The target is a 3D domain-containing protein from Listeria.

Target sequence: MPNAASWQSDAEVNADKAAELEQQLAERNQEIERLKKQLSSSKVNTAPSIKTHWQTGEFTAYYPPTDVSEHAMQGNGITAQGDNLHKSQTCEGYQIVAAPPEIPFNTKLEIEVNGNVIRAIVRDRGGAIKGSKFDIALSDKSSATNFGRQSGKWRIIN

Starting minibinder sequence: SQEAVNEALRITVELLRKYPLEFDEMSGDEAMAVTNRIFYRKTGKPVDSDEFIDVFIEAVKRLN

All structures here were computed models of binder and target, and all outcomes were predictions drawn from them, not measurements.

## Round 1: M32I

With M32I, the binder was predicted to bind the target far less avidly. In the binder's third helix, M32 had rested against target loop residues N76 and I78. Isoleucine reached only I78, and binder D29 lost its hydrogen bond to the target's N76 backbone. The shorter, branched side chain may have fitted this loop poorly in the starting pose. The edit was dropped.

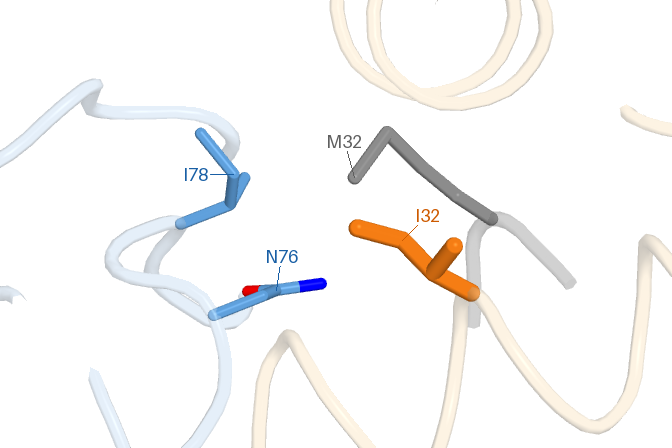
M32I beside target N76 and I78, with the old side chain gray, the new one orange and target residues blue. Here and below, any dashes link polar atoms that lie close in one sampled model; the text counts only contacts that most of the models share.

## Round 2: M26Y, D29F

The short version for M26Y with D29F: much worse predicted binding. Binder loop residue M26 had touched target L21, while D29, in helix 3, had met target G75 and hydrogen-bonded to the N76 backbone. Phenylalanine cannot make that bond, but the variant could not be placed reliably, leaving the cause uncertain. Neither edit was kept.

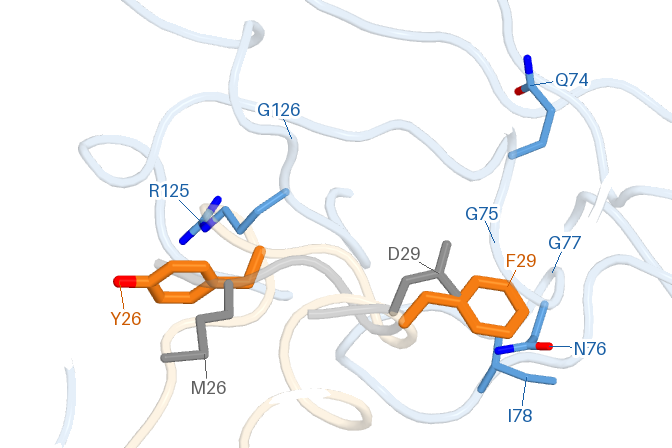
D29F and M26Y overlaid on the parent's pose, near target G75, N76 and R125.

## Round 3: A33D, F56N

Relative to the parent sequence, A33D with F56N seemed to strongly disfavor complex formation, and the model found no convincing pose. Binder A33, in helix 3, had made no consistent target contact, whereas F56, in helix 4, had leaned on target I78. Polar asparagine plausibly removed that hydrophobic support, though the added charge could also have mattered. Both edits were discarded.

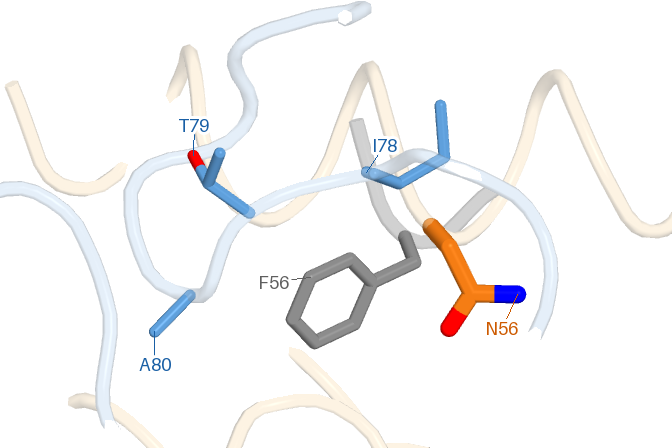
F56N overlaid on the parent's pose, near target I78, T79 and A80.

## Round 4: R10E, D29E, I38V

Put simply, R10E, D29E and I38V were predicted to make this binder stick far less tightly. Binder R10, in helix 1, had no steady target partner, D29 had bonded to the target's N76 backbone, and I38 had only grazed target L21. With no dependable pose for the variant, the contacts could not identify the costly edit. The parent sequence stayed.

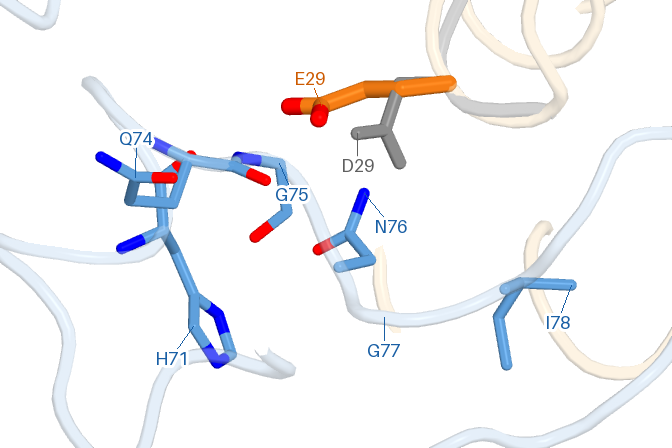
D29E overlaid on the parent's pose, near target H71, G75 and N76.

## Round 5: D24Y

Under D24Y, predicted affinity held about steady. In binder helix 2, D24 had touched target F105 and held R125 through a salt bridge and a backbone hydrogen bond. Tyrosine replaced the bridge with a hydrogen bond, packed against target P101, F105 and R125, and bonded to the P101 backbone. Binder E22 also lost its salt bridge to target R28. Gains and losses apparently balanced, and the edit was not kept.

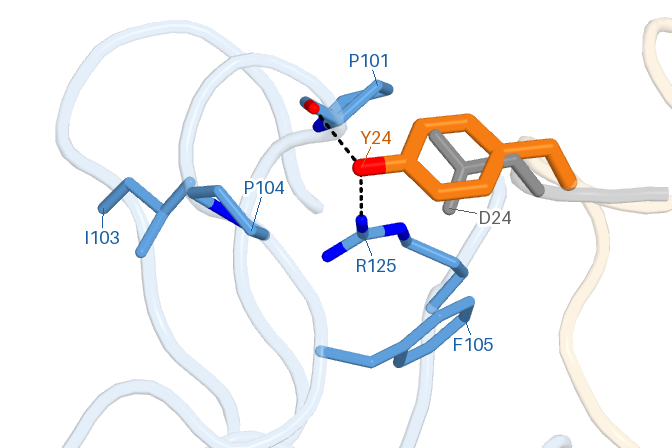
D24Y beside target P101, F105 and R125.

## Round 6: L21H, E22W, R41H

The combined L21H, E22W and R41H change seemed to do little to predicted binding. In helix 2, binder E22 had contacted target L21, L25 and R28, and in helix 3, binder R41 had paired with target E22. None of the new side chains engaged the target steadily, although binder D29 gained contact with target I78. The lost interactions were probably dispensable in this pose. The parent sequence stayed.

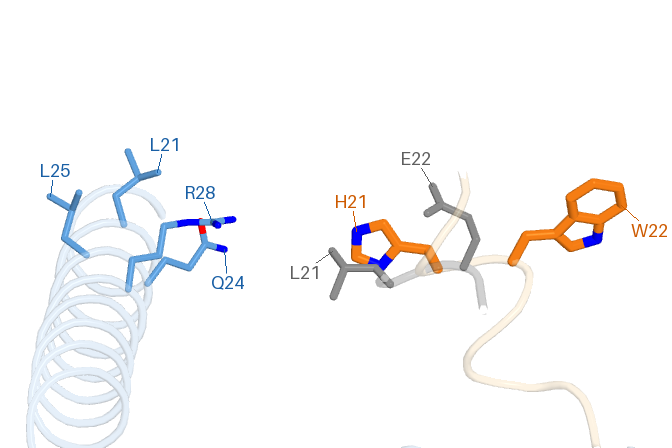
Binder edits E22W and L21H near target L21, L25 and R28.

## Round 7: M32I, R37E

With M32I and R37E, the models suggested that the binder might well bind more avidly. Binder I32 again touched only target I78, while position 37, also in helix 3, moved from target A18 to L21. Binder L15 and I38 gained contact with target E22, and binder V34 with target L25. Because M32I alone had done badly, R37E appeared responsible for the rescue, perhaps by reseating the binder along the target helix. Both edits were carried forward.

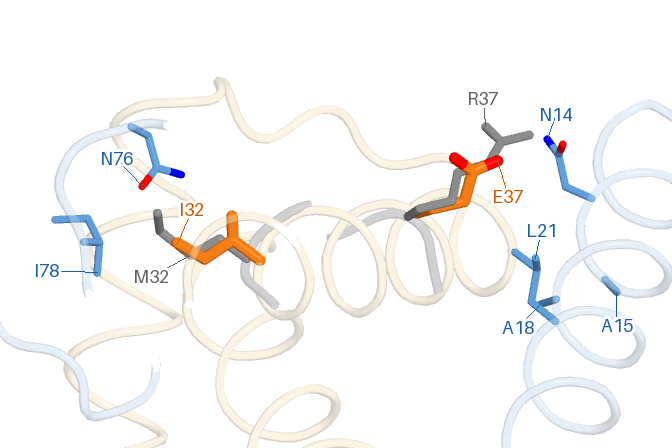
M32I and R37E with target A18, L21, N76 and I78.

## Round 8: Y19R

The short version for Y19R: binding was expected to be much worse. Binder loop residue Y19 had covered L25 and A26 on the target helix, and the arginine variant had no trustworthy pose. A flexible, charged side chain was probably a poor substitute for a ring on this nonpolar patch. Tyrosine stayed.

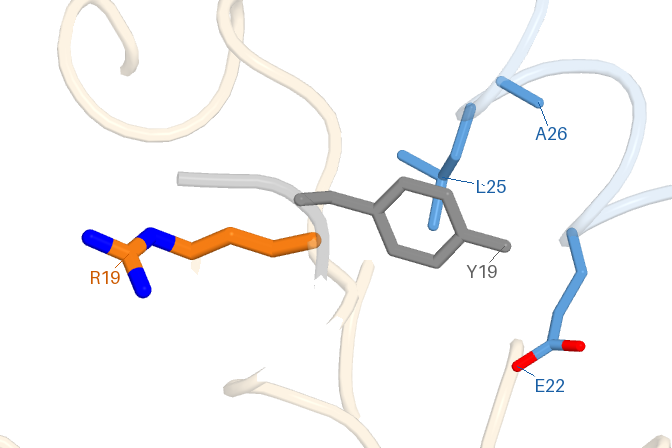
Y19R overlaid on the parent's pose, near target E22, L25 and A26.

## Round 9: D48S

Relative to the parent sequence, D48S seemed to favor complex formation in the model. Neither residue at this binder loop position contacted the target steadily. Elsewhere, binder Y19 gained a hydrogen bond to target E22, while binder I38 and K42 stopped packing against target E22 and A18, respectively. The contacts did not explain this indirect effect. S48 joined the parent sequence.

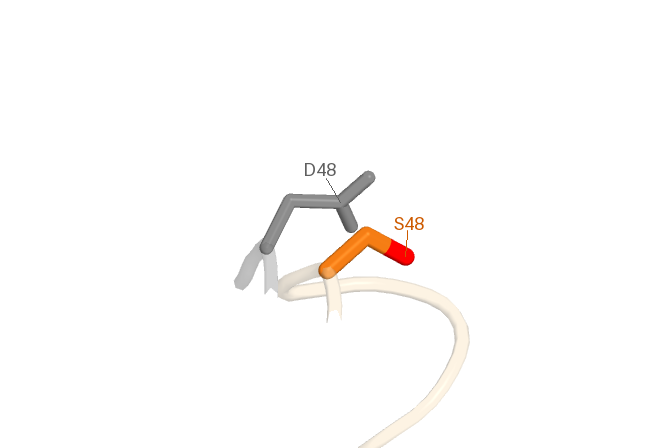
D48S, with no target residue close enough to be drawn.

## Round 10: L15F

Put simply, L15F made the modeled binder stick much less tightly. In helix 1, binder L15 had sat against target E22. Phenylalanine lost that contact, and binder Y19 lost both its hydrogen bond to target E22 and its packing against L25 and A26. The bulkier ring may have dislodged the nearby tyrosine from the target helix. Leucine was retained.

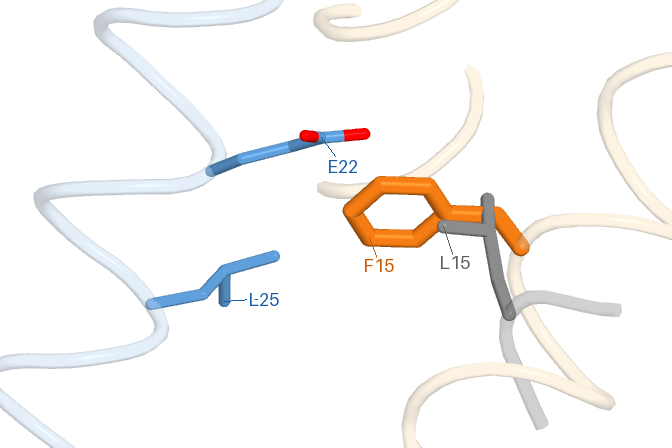
L15F near target E22 and L25.

## Round 11: E22V, K42R, F56Y

Under E22V, K42R and F56Y, predicted affinity went up. Binder V22 gave up a salt bridge to target R28 but still touched R28 and N29 and added nonpolar contact with L25. Binder R42 preserved the lysine's salt bridge to target E22. Binder Y56 shifted from target I78 to A80, where its hydroxyl could bond to the backbone.

Binder I53 also lost contact with target N76, and binder E14 came near the like-charged target E22. The new packing and hydrogen bond plausibly outweighed these costs, though no edit was tested alone. All three were carried forward.

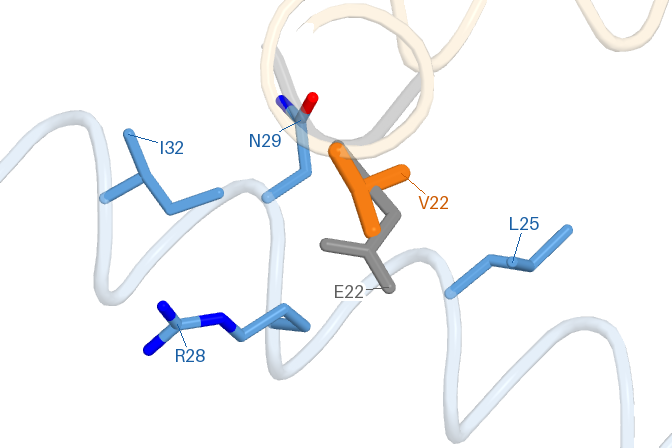
Binder edit E22V beside target L25, R28 and N29.

## Round 12: V60N

The V60N change seemed to do next to nothing to computed binding. In binder helix 4, asparagine kept the valine's contact with target Q81 and added G82, while binder Y56 picked up target I78 and G82. The site apparently tolerated a polar side chain, but the extra contacts brought no clear benefit. V60 stayed.

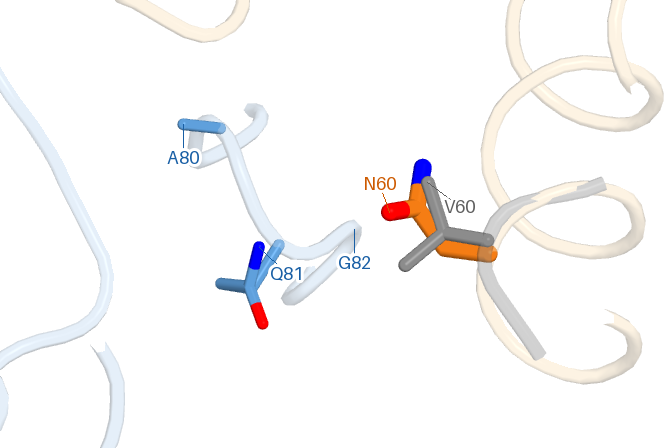
V60N beside target A80, Q81 and G82.

## Round 13: G28F, I32K, R42Y

With G28F, I32K and R42Y, all in helix 3, the binder was expected to bind far less avidly, and no reliable pose emerged. Binder G28 had made a backbone hydrogen bond to target D124, binder I32 had touched target I78, and binder R42 had paired with target E22. Crowding at the glycine site, a charge on a nonpolar patch and a lost salt bridge were all possible causes. The edits were dropped.

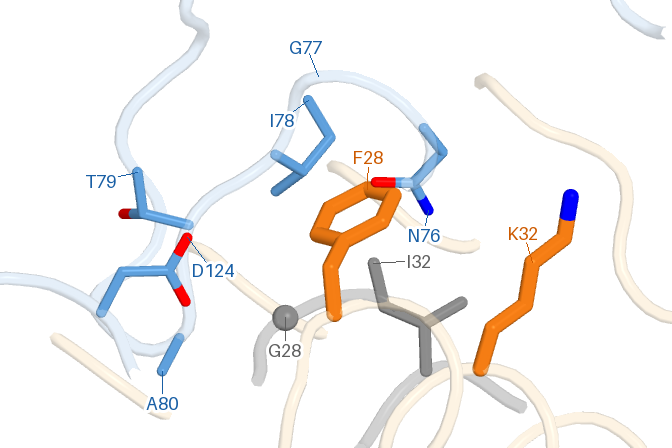
G28F and I32K overlaid on the parent's pose, near target N76, I78 and D124.

## Round 14: V22Q, I32K

The short version for V22Q with I32K: far weaker predicted binding. Binder Q22 reproduced the valine's contacts. Binder K32 touched target N76 and I78, while binder I53 slipped from I78 to N76 and binder Y56 gained I78. Lysine may have disturbed the hydrophobic cluster around target I78, although its effect was not isolated. Neither edit was kept.

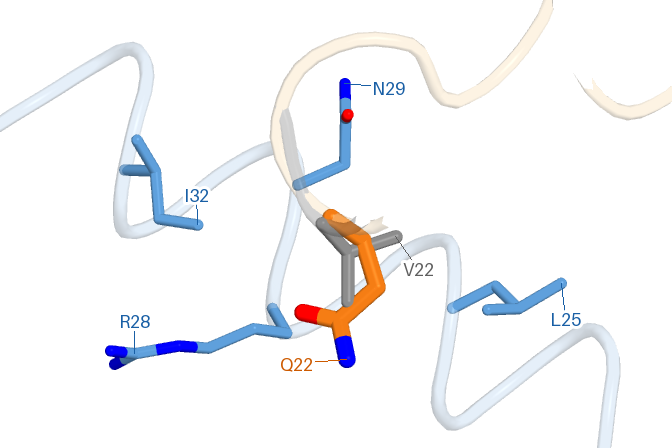
V22Q beside target L25, R28 and N29.

## Round 15: Y19I, D24L, D29Q

Relative to the parent sequence, Y19I, D24L and D29Q were predicted to sharply disfavor complex formation. Binder I19 kept target L25 and N29 but lost A26 and the hydrogen bond to E22. Binder L24 could not form the salt bridge to target R125. Binder K18, F23 and E25 also lost interactions with target E22, L25 and I32, respectively. A new bond from binder Q29 to the target's H71 backbone apparently could not compensate. The parent sequence stayed.

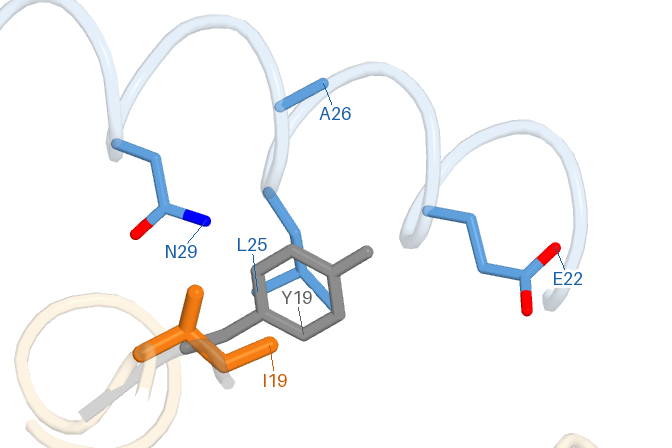
Y19I near target E22, L25, A26 and N29.

## Round 16: K18E, R41V, R42A

Put simply, K18E, R41V and R42A were predicted to loosen the binder's hold greatly, leaving no credible pose. Binder K18 and R42 had both formed salt bridges to target E22, and binder R41 had lain along target N14, K17 and A18, hydrogen-bonding to N14. Removing these positive charges and adding a negative one probably made this face repel target E22. None of the edits was kept.

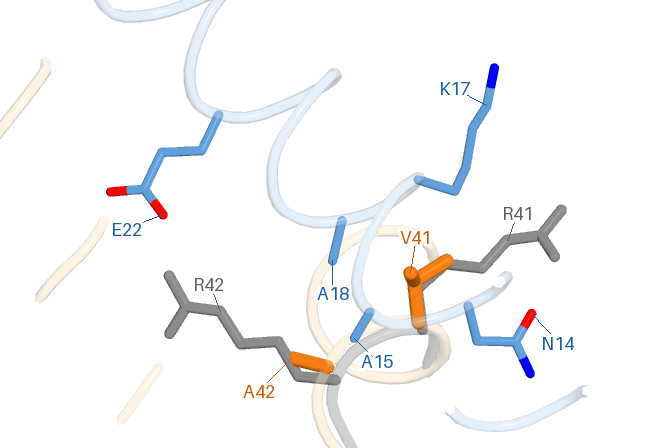
R41V and R42A overlaid on the parent's pose, near target N14, K17, A18 and E22.

## Round 17: D24K, E25D

Under D24K and E25D, both in helix 2, predicted affinity fell steeply. Binder K24 kept its contact with target F105 and its backbone bond to R125, but replaced the salt bridge with a like charge. Binder D25 still touched target P101 but lost I32 and the salt bridge to R28, presumably because aspartate was too short. Either edit could have driven the decline, and both were dropped.

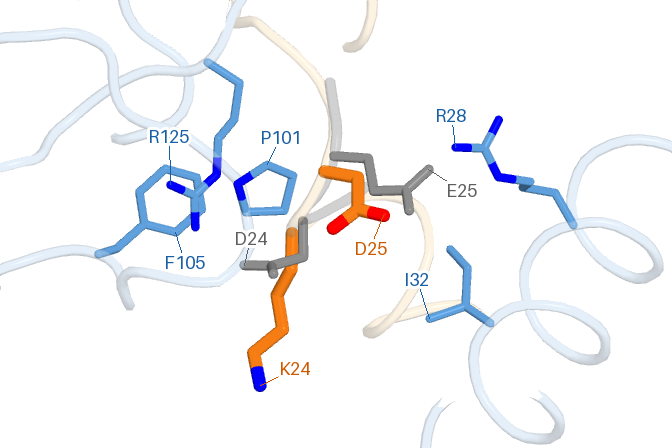
E25D and D24K near target R28, I32, P101, F105 and R125.

## Round 18: Y19E, V22M

The paired Y19E and V22M change seemed to hurt predicted binding badly, and the variant's placement was uncertain. Binder Y19 had spanned target E22, L25, A26 and N29, with binder V22 alongside on L25, R28 and N29. Glutamate likely sacrificed the ring's packing and repelled target E22, while methionine's role was unresolved. The parent sequence stayed.

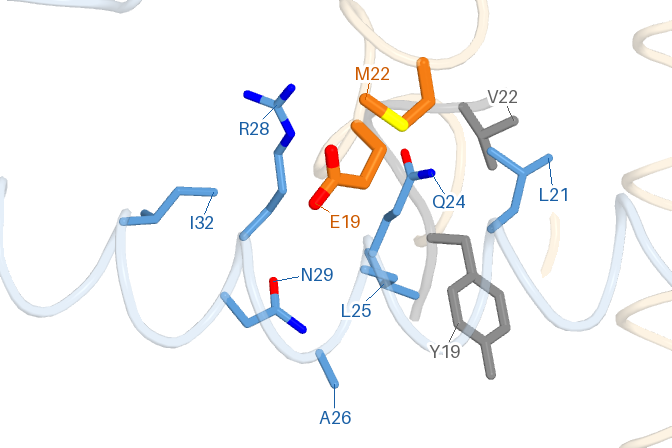
V22M and Y19E near target L25, A26, R28 and N29.

## Round 19: D24Y, D29Y

With D24Y and D29Y, the binder was predicted to bind much as before. Binder Y24 again traded the salt bridge to target R125 for a hydrogen bond. Binder Y29 extended the aspartate's contact with target G75 to H71 and N76, suggesting that a ring could fit there in this background. Neither edit was carried forward.

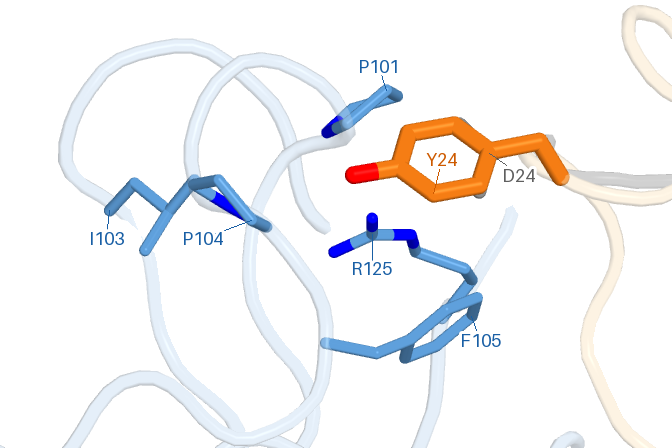
D24Y beside target P101, F105 and R125.

## The best design

The best design came from round 11 and carried E22V, M32I, R37E, K42R, D48S and F56Y. It was predicted to bind far better than the start, with a confidently modeled interface.

Final sequence: SQEAVNEALRITVELLRKYPLVFDEMSGDEAIAVTNEIFYRRTGKPVSSDEFIDVYIEAVKRLN

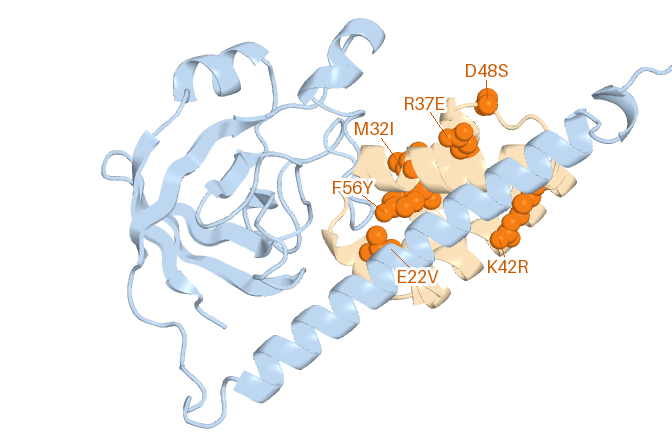
The final complex, with the target pale blue, the binder pale orange and side chains that differ from the start as orange spheres.

## What this target wants

Along the target helix, the predictions favored tyrosine at binder position 19, covering target L25 and A26 and hydrogen-bonding to E22, supported by leucine at 15 and valine at 22. Binder K18 and R42 supplied positive charge around target E22, and glutamate at 37 outperformed arginine when paired with binder I32. Serine at 48 helped without a steady contact.

At the target loops, the predictions favored hydrophobic binder residues at 32, 53 and 57 around target I78, with binder Y56 bonding to target A80 and binder G28 to target D124. Binder position 24 suited aspartate or tyrosine, whose side chains could engage target R125, and glutamate at 25 reached target R28. Binder positions 29 and 60 allowed some variation.

The clearest binder substitutions to avoid were phenylalanine at 15, arginine at 19, and isoleucine at 32 without R37E. On the weaker evidence of combined edits, the predictions also disfavored lysine at 24 or 32, bulk at 28, a shorter acid at 25, and loss of the positive charges facing target E22.